# Mutating a helical minibinder against MraZ

The starting design is an 82-residue minibinder that lays two helices against the transcriptional regulator MraZ. Every structure and binding outcome described here is computed, not measured.

Target: MDRFVSTYTMRLDAKGRVSIPAPYRTVLAKDGTDLLHCHPSLAEPALDAGGTSLMAEIEALIARYPPYSEAREELAAALYGTTEMLRIDPEGRVVLTESLKTHAAIADQVTFVGLGHKFRIWEPERFRAHLAEAREKVRQLRRSLGSGSGNEGSISG

Starting binder: SDEEERQARLSKRLKSLKAKLYIQLTVRGQLKKERRELDASDDDSEERLLFKVIHDDSIEKAEAKIKALEKDIGDVRRALAQ

Co-folded model of the target and the binder:
Amino acid sequence: MDRFVSTYTMRLDAKGRVSIPAPYRTVLAKDGTDLLHCHPSLAEPALDAGGTSLMAEIEALIARYPPYSEAREELAAALYGTTEMLRIDPEGRVVLTESLKTHAAIADQVTFVGLGHKFRIWEPERFRAHLAEAREKVRQLRRSLGSGSGNEGSISG
Amino acid sequence: SDEEERQARLSKRLKSLKAKLYIQLTVRGQLKKERRELDASDDDSEERLLFKVIHDDSIEKAEAKIKALEKDIGDVRRALAQ
Repeated sequence: MDRFVSTYTMRLDAKGRVSIPAPYRTVLAKDGTDLLHCHPSLAEPALDAGGTSLMAEIEALIARYPPYSEAREELAAALYGTTEMLRIDPEGRVVLTESLKTHAAIADQVTFVGLGHKFRIWEPERFRAHLAEAREKVRQLRRSLGSGSGNEGSISG
Repeated sequence: SDEEERQARLSKRLKSLKAKLYIQLTVRGQLKKERRELDASDDDSEERLLFKVIHDDSIEKAEAKIKALEKDIGDVRRALAQ
């Protein structure tokens, strides 16, 4: 299966290395290399990471714009220009660069979040806050819709 | 001259605003694609539902940024035409 799924929280060791979750390493191994591609996410204060599927996505996004267009140049700088290739050691670990850690405010732990063809790397408290906001929105939505057949006393909120 | 300096500042601002707009348009497009992929999955776990909500919220934020950038670009273009 070529999909990154599930969420994993891992600690960085004393040398700043972090293990990539074993199921994710299985997906990455299909690329036939020991490289992880990683760049600052355009959408979240986090990192996007993956292998060949992530790079194919980046290429496809950029290719939507004509060669030499402003849009294409800006996207290439924002995506190709910020992508770092991190070597996965024999123990399945990577070292996050200082630039990447600063962008995502990563200190001693990360949370890996599978997104299918790629995964996202979060500072754990940022991710927890992100989920808490989403959970509150789900809770409000459920109150709005009610659990029964139009019980208006349970809607809104 | 002062008018040449004004035109240069406005042109530089216009270029910066357009760069931000291109990025936000791409972000919105990608978020919508990912949201459709989440809808196609048979995974109905709470985690997957939360990702759907997160994507919807991010799309809404991107749309708001796009609208604001389009307004600012219009204002700068009008100022340059004067």

On the binder's first helix, Tyr22 lies against target Glu70 and Ala71, Thr26 and Gln30 meet target Leu61, and Val27 sits on target Leu42 and Ala43. On the second, Leu50, Val53 and Ile54 gather around target Ala134, while Phe51 touches target Val113 and Phe127.

Each mutant is compared with its parent, the best design so far. Residues belong to the binder unless marked as the target's.

## Alanine in place of Leu50

This mutant is predicted to bind about as well as the parent. Leucine touches target Leu131, Ala134 and Arg135, whereas alanine reaches only the second of these. A new contact between Leu49 and target Val138 may compensate. The parent keeps leucine.

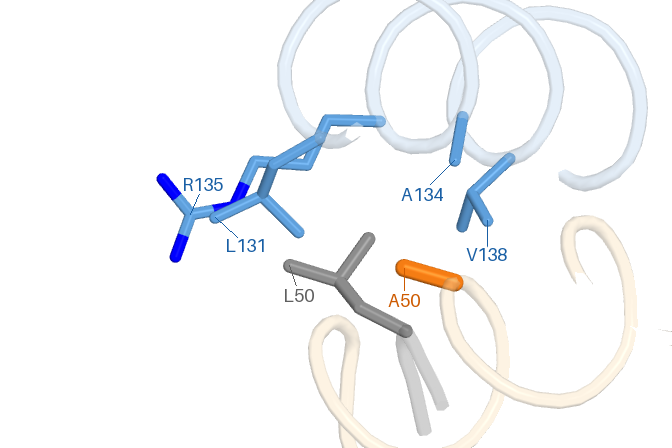
Alanine in place of Leu50 near target Leu131, Ala134 and Arg135, with the old side chain gray, the new one orange and target residues blue. Only one of the repeated predictions is pictured each time, with dashes for its possible hydrogen bonds; the text follows the consensus of the predictions, so the two can differ.

## Glutamate in place of Gln30

With this mutation, predicted binding is maintained. Glutamate still touches target Leu61, but a hydrogen bond to target Glu57 gives way to a close pair of negative charges. A new salt bridge to target Arg64 plausibly offsets the repulsion. Gln30 stays.

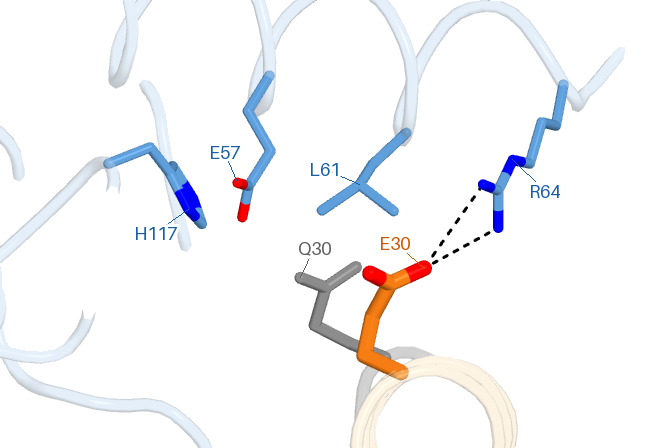
Glutamate in place of Gln30, with target Glu57, Leu61 and Arg64.

## Phenylalanine in place of Val27

Set against the parent, this mutant's computed binding is far worse. Valine fits against target Leu42 and Ala43, where an aromatic ring may be too bulky. The mutant cannot be placed reliably on the target, so no contacts confirm this. Val27 stays.

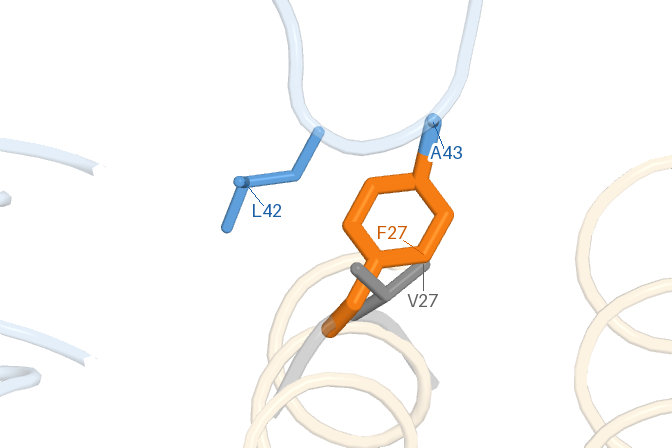
Phenylalanine in place of Val27, with target Leu42 and Ala43.

## Phenylalanine in place of Tyr22

All told, this mutant is expected to bind much like the parent. Removing the hydroxyl costs the hydrogen bond to target Glu70, but the residue stays on target Ala71 and gains packing and a backbone hydrogen bond with target Tyr65. The hydroxyl seems dispensable, though the parent retains it.

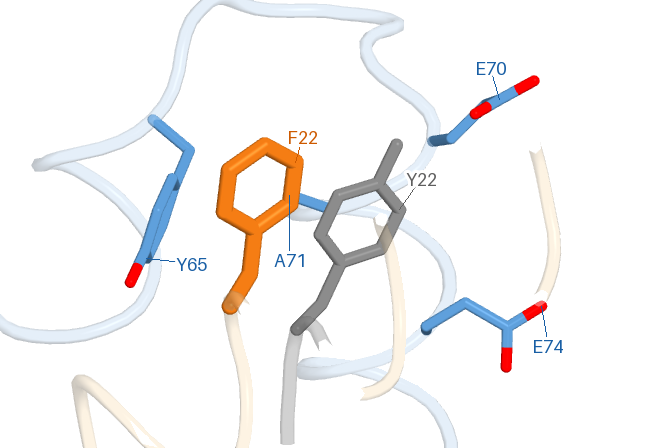
Phenylalanine in place of Tyr22, with target Tyr65, Glu70 and Ala71.

## Methionine in place of Phe51

This mutant is modelled as a better binder than the parent. Methionine keeps the ring's contact with target Val113 but loses target Phe127. Elsewhere, Lys33 meets target His117, and Glu34 moves from the like-charged target Glu57 onto target Leu115. A flexible side chain may let the whole binder settle more comfortably. Met51 is carried forward.

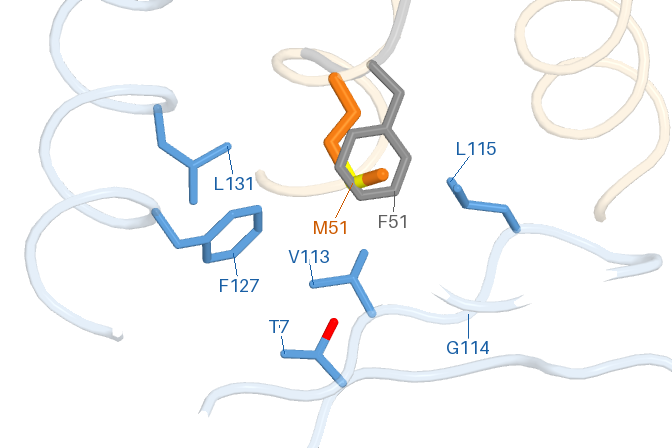
Methionine in place of Phe51, with target Val113 and Phe127.

## Phenylalanine in place of Leu50, glutamine in place of Ile54

With both mutations, predicted binding is greatly reduced. Position 50 trades target Leu131 for target Val138. Ile54 rests on target His130, Leu131 and Ala134, whereas glutamine only grazes the histidine and alanine. Lost hydrophobic packing is a likely cause, but neither mutation can be blamed alone. Both are dropped.

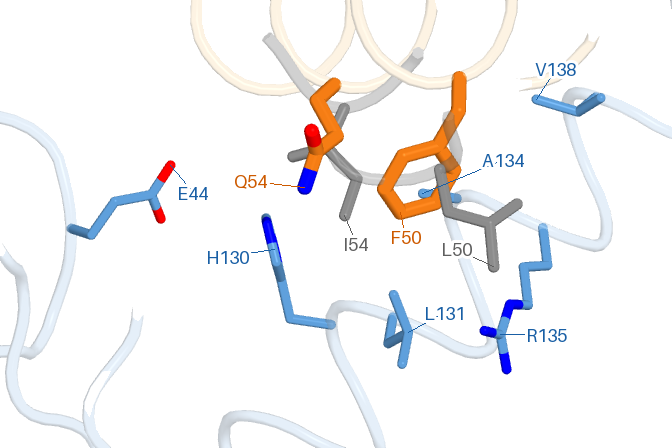
Phenylalanine in place of Leu50 and glutamine in place of Ile54, with target His130, Leu131, Ala134 and Val138.

## Arginine in place of Glu47

Compared with the parent, this mutant's computed binding is worse. Glutamate hydrogen-bonds to target Thr7 and lies against target Phe127 and Leu131. Arginine finds no lasting partner and the binder shifts, suggesting that a long, positive side chain fits poorly here. Glu47 stays.

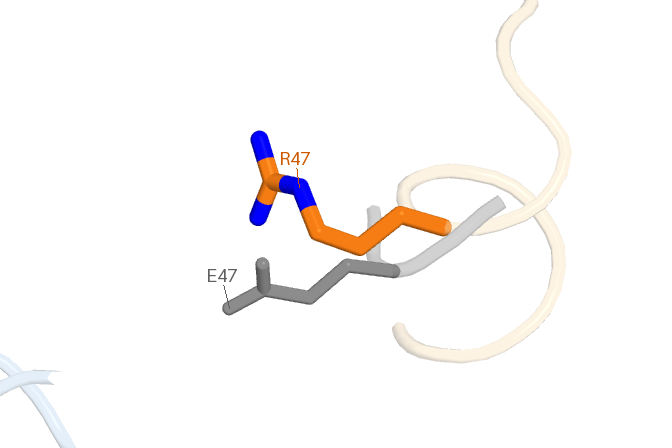
Arginine in place of Glu47, with the old binder overlaid on the new pose and no target residue near enough to draw.

## Asparagine in place of Gln30

Overall, this mutant is predicted to bind more weakly. Asparagine is one methylene shorter and only brushes target Leu61, despite carrying the same amide. Glutamine and the tolerated glutamate both reach that leucine, so length seems to matter more than charge. Gln30 is retained.

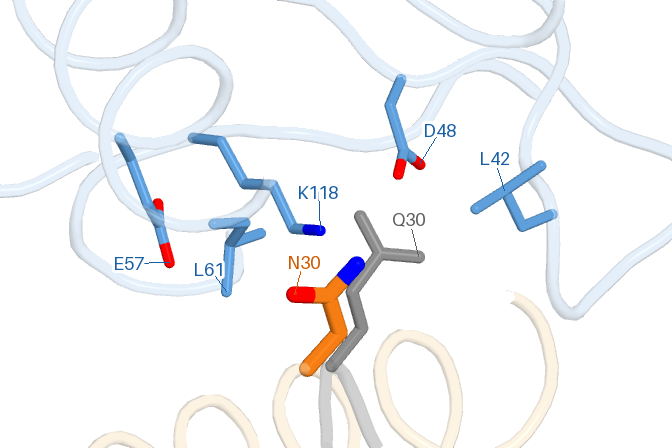
Asparagine in place of Gln30, with target Glu57 and Leu61.

## Phenylalanine in place of Leu49, lysine in place of Glu60

This mutant is expected to be a better binder than the parent. Leu49 has no stable target contact, while the larger ring reaches target Val138. Position 60 has no consistent partner before or after. Added hydrophobic contact may help, as may the altered charge, and the two cannot be separated. Both mutations are carried forward.

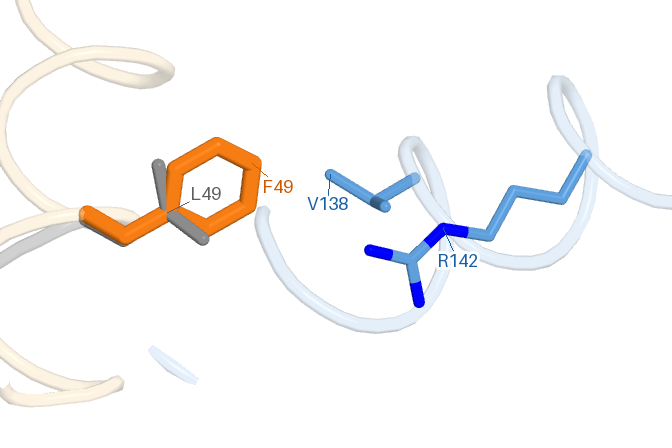
Phenylalanine in place of Leu49, with target Val138 and Arg142.

## Glutamate in place of Met51

By prediction, this mutant should bind far less avidly than the parent. Glutamate loses methionine's contact with target Val113 and finds no replacement, and Lys33 leaves target His117. Methionine and phenylalanine both engage this nonpolar patch, where burying a charge is probably costly. Met51 stays.

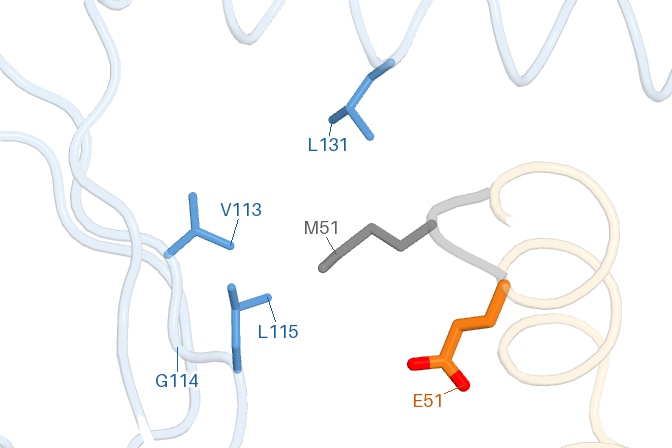
Glutamate in place of Met51, with target Val113, Leu115 and Leu131.

## Valine in place of Thr26, glutamine in place of Glu37

With this pair applied, modelled binding is about unchanged. Threonine touches target Leu42, Leu61 and Leu75, and valine keeps only the last. Position 37 exchanges a salt bridge with target Arg3 for contact with target Gly116. The effects may be small or may cancel. Neither mutation is kept.

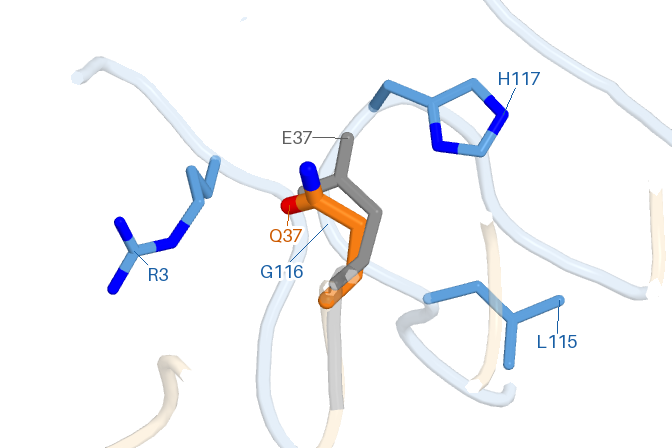
Glutamine in place of Glu37, with target Arg3 and Gly116.

## Glutamine in place of Val27

Judged against the parent, this mutant's predicted binding is far worse. Glutamine hydrogen-bonds to the backbone of target Leu42 but gives up valine's packing against that residue and target Ala43. Two larger replacements, one aromatic and one polar, fare badly, suggesting a site suited to a compact hydrophobe. Val27 remains.

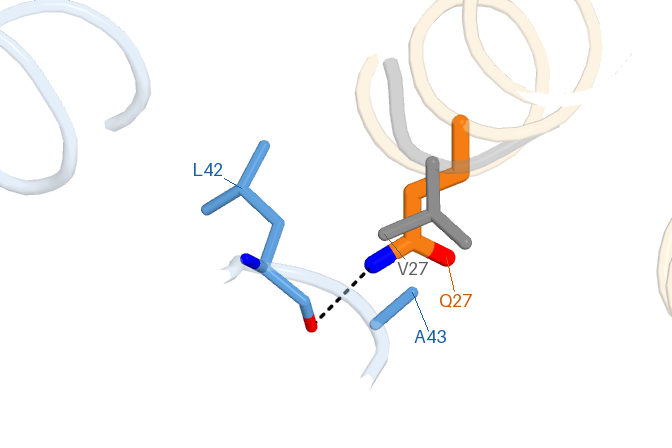
Glutamine in place of Val27, with target Leu42 and Ala43.

## Valine in place of Leu50

All told, this mutant is computed to bind more weakly. Valine touches target Leu131, Ala134 and Arg135 just as leucine does, although Glu47 loses target Phe127. These contacts do not readily explain the result, particularly since an earlier parent tolerates the smaller alanine. Leu50 stays.

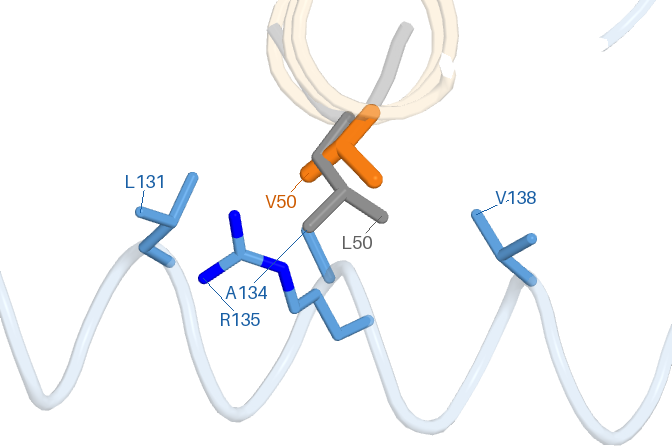
Valine in place of Leu50, with target Leu131, Ala134 and Arg135.

## Arginine in place of Ser58

This mutant is predicted to be a better binder than the parent. Serine hardly reaches target Glu44, whereas arginine lies against it and forms salt bridges with both it and target Glu133. Length and positive charge appear to suit this acidic pair, even though Asp57 now sits near the like-charged target Glu133. Arg58 is carried forward.

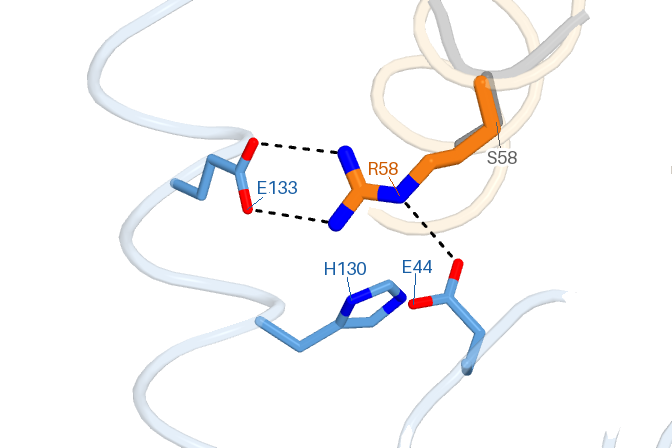
Arginine in place of Ser58, with target Glu44 and Glu133.

## Arginine in place of Lys15, valine in place of Glu47

This mutant is expected to bind much as the parent does. Either residue at position 15 only skims target Glu70. Valine loses the hydrogen bond to target Thr7 but keeps target Phe127 and adds target Leu131, so nonpolar contact may substitute for the polar one. Neither mutation is kept.

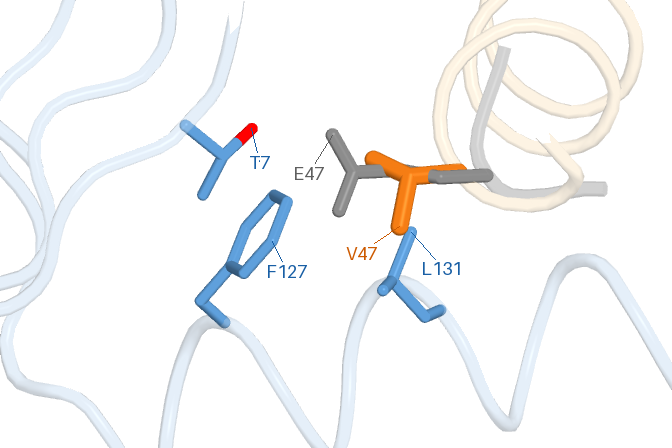
Valine in place of Glu47, with target Thr7, Phe127 and Leu131.

## Isoleucine in place of Gly29

With this mutation, predicted binding is enhanced. Glycine makes no persistent contact, while isoleucine reaches target Leu61 and Arg64, and Tyr22 gains contact with target Glu74. The side chain probably fills unused space, and replacing glycine may also steady the helix. Ile29 is kept.

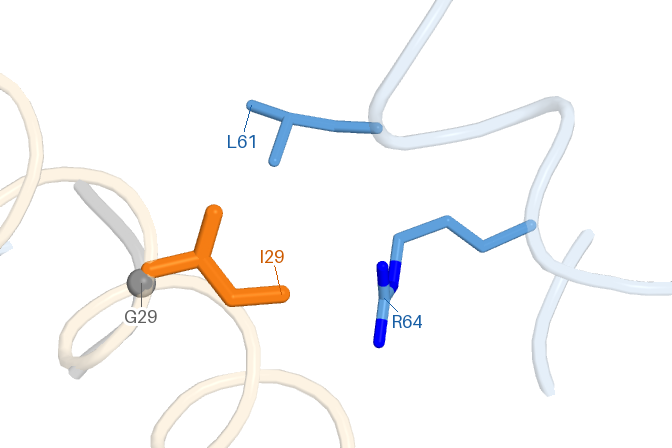
Isoleucine in place of Gly29, with target Leu61 and Arg64.

## The resulting design

The best design carries Ile29, Phe49, Met51, Arg58 and Lys60. It is predicted to bind far better than the starting design, and its interface is modelled with confidence.

Final binder: SDEEERQARLSKRLKSLKAKLYIQLTVRIQLKKERRELDASDDDSEERFLMKVIHDDRIKKAEAKIKALEKDIGDVRRALAQ

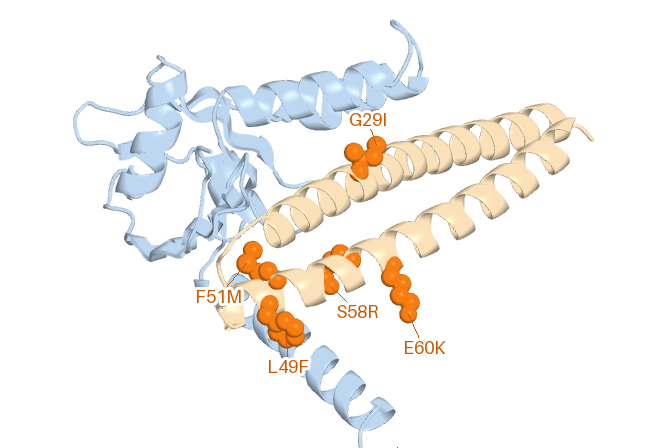
The final complex, with the target pale blue, the binder pale orange and side chains that differ from the start as orange spheres.

## What MraZ wants from a binder

On the first helix, the predictions favor a compact hydrophobe at position 27, against target Leu42 and Ala43. Around target Leu61, they favor isoleucine over glycine at 29 and a side chain of glutamine's length at 30.

On the second helix, they favor flexible, nonpolar methionine at 51 against target Val113, and a long, positive side chain at 58 between target Glu44 and Glu133. Leu50 and Ile54 supply hydrophobic contact around target Ala134. Phe49 extends this to target Val138, though its predicted benefit is seen only together with Lys60. Position 47 appears to need a residue that stays against target Phe127, as glutamate and valine do.

The predictions weigh most heavily against phenylalanine or glutamine at 27, glutamate at 51, and phenylalanine at 50 combined with glutamine at 54. They also disfavor asparagine at 30, arginine at 47 and valine at 50.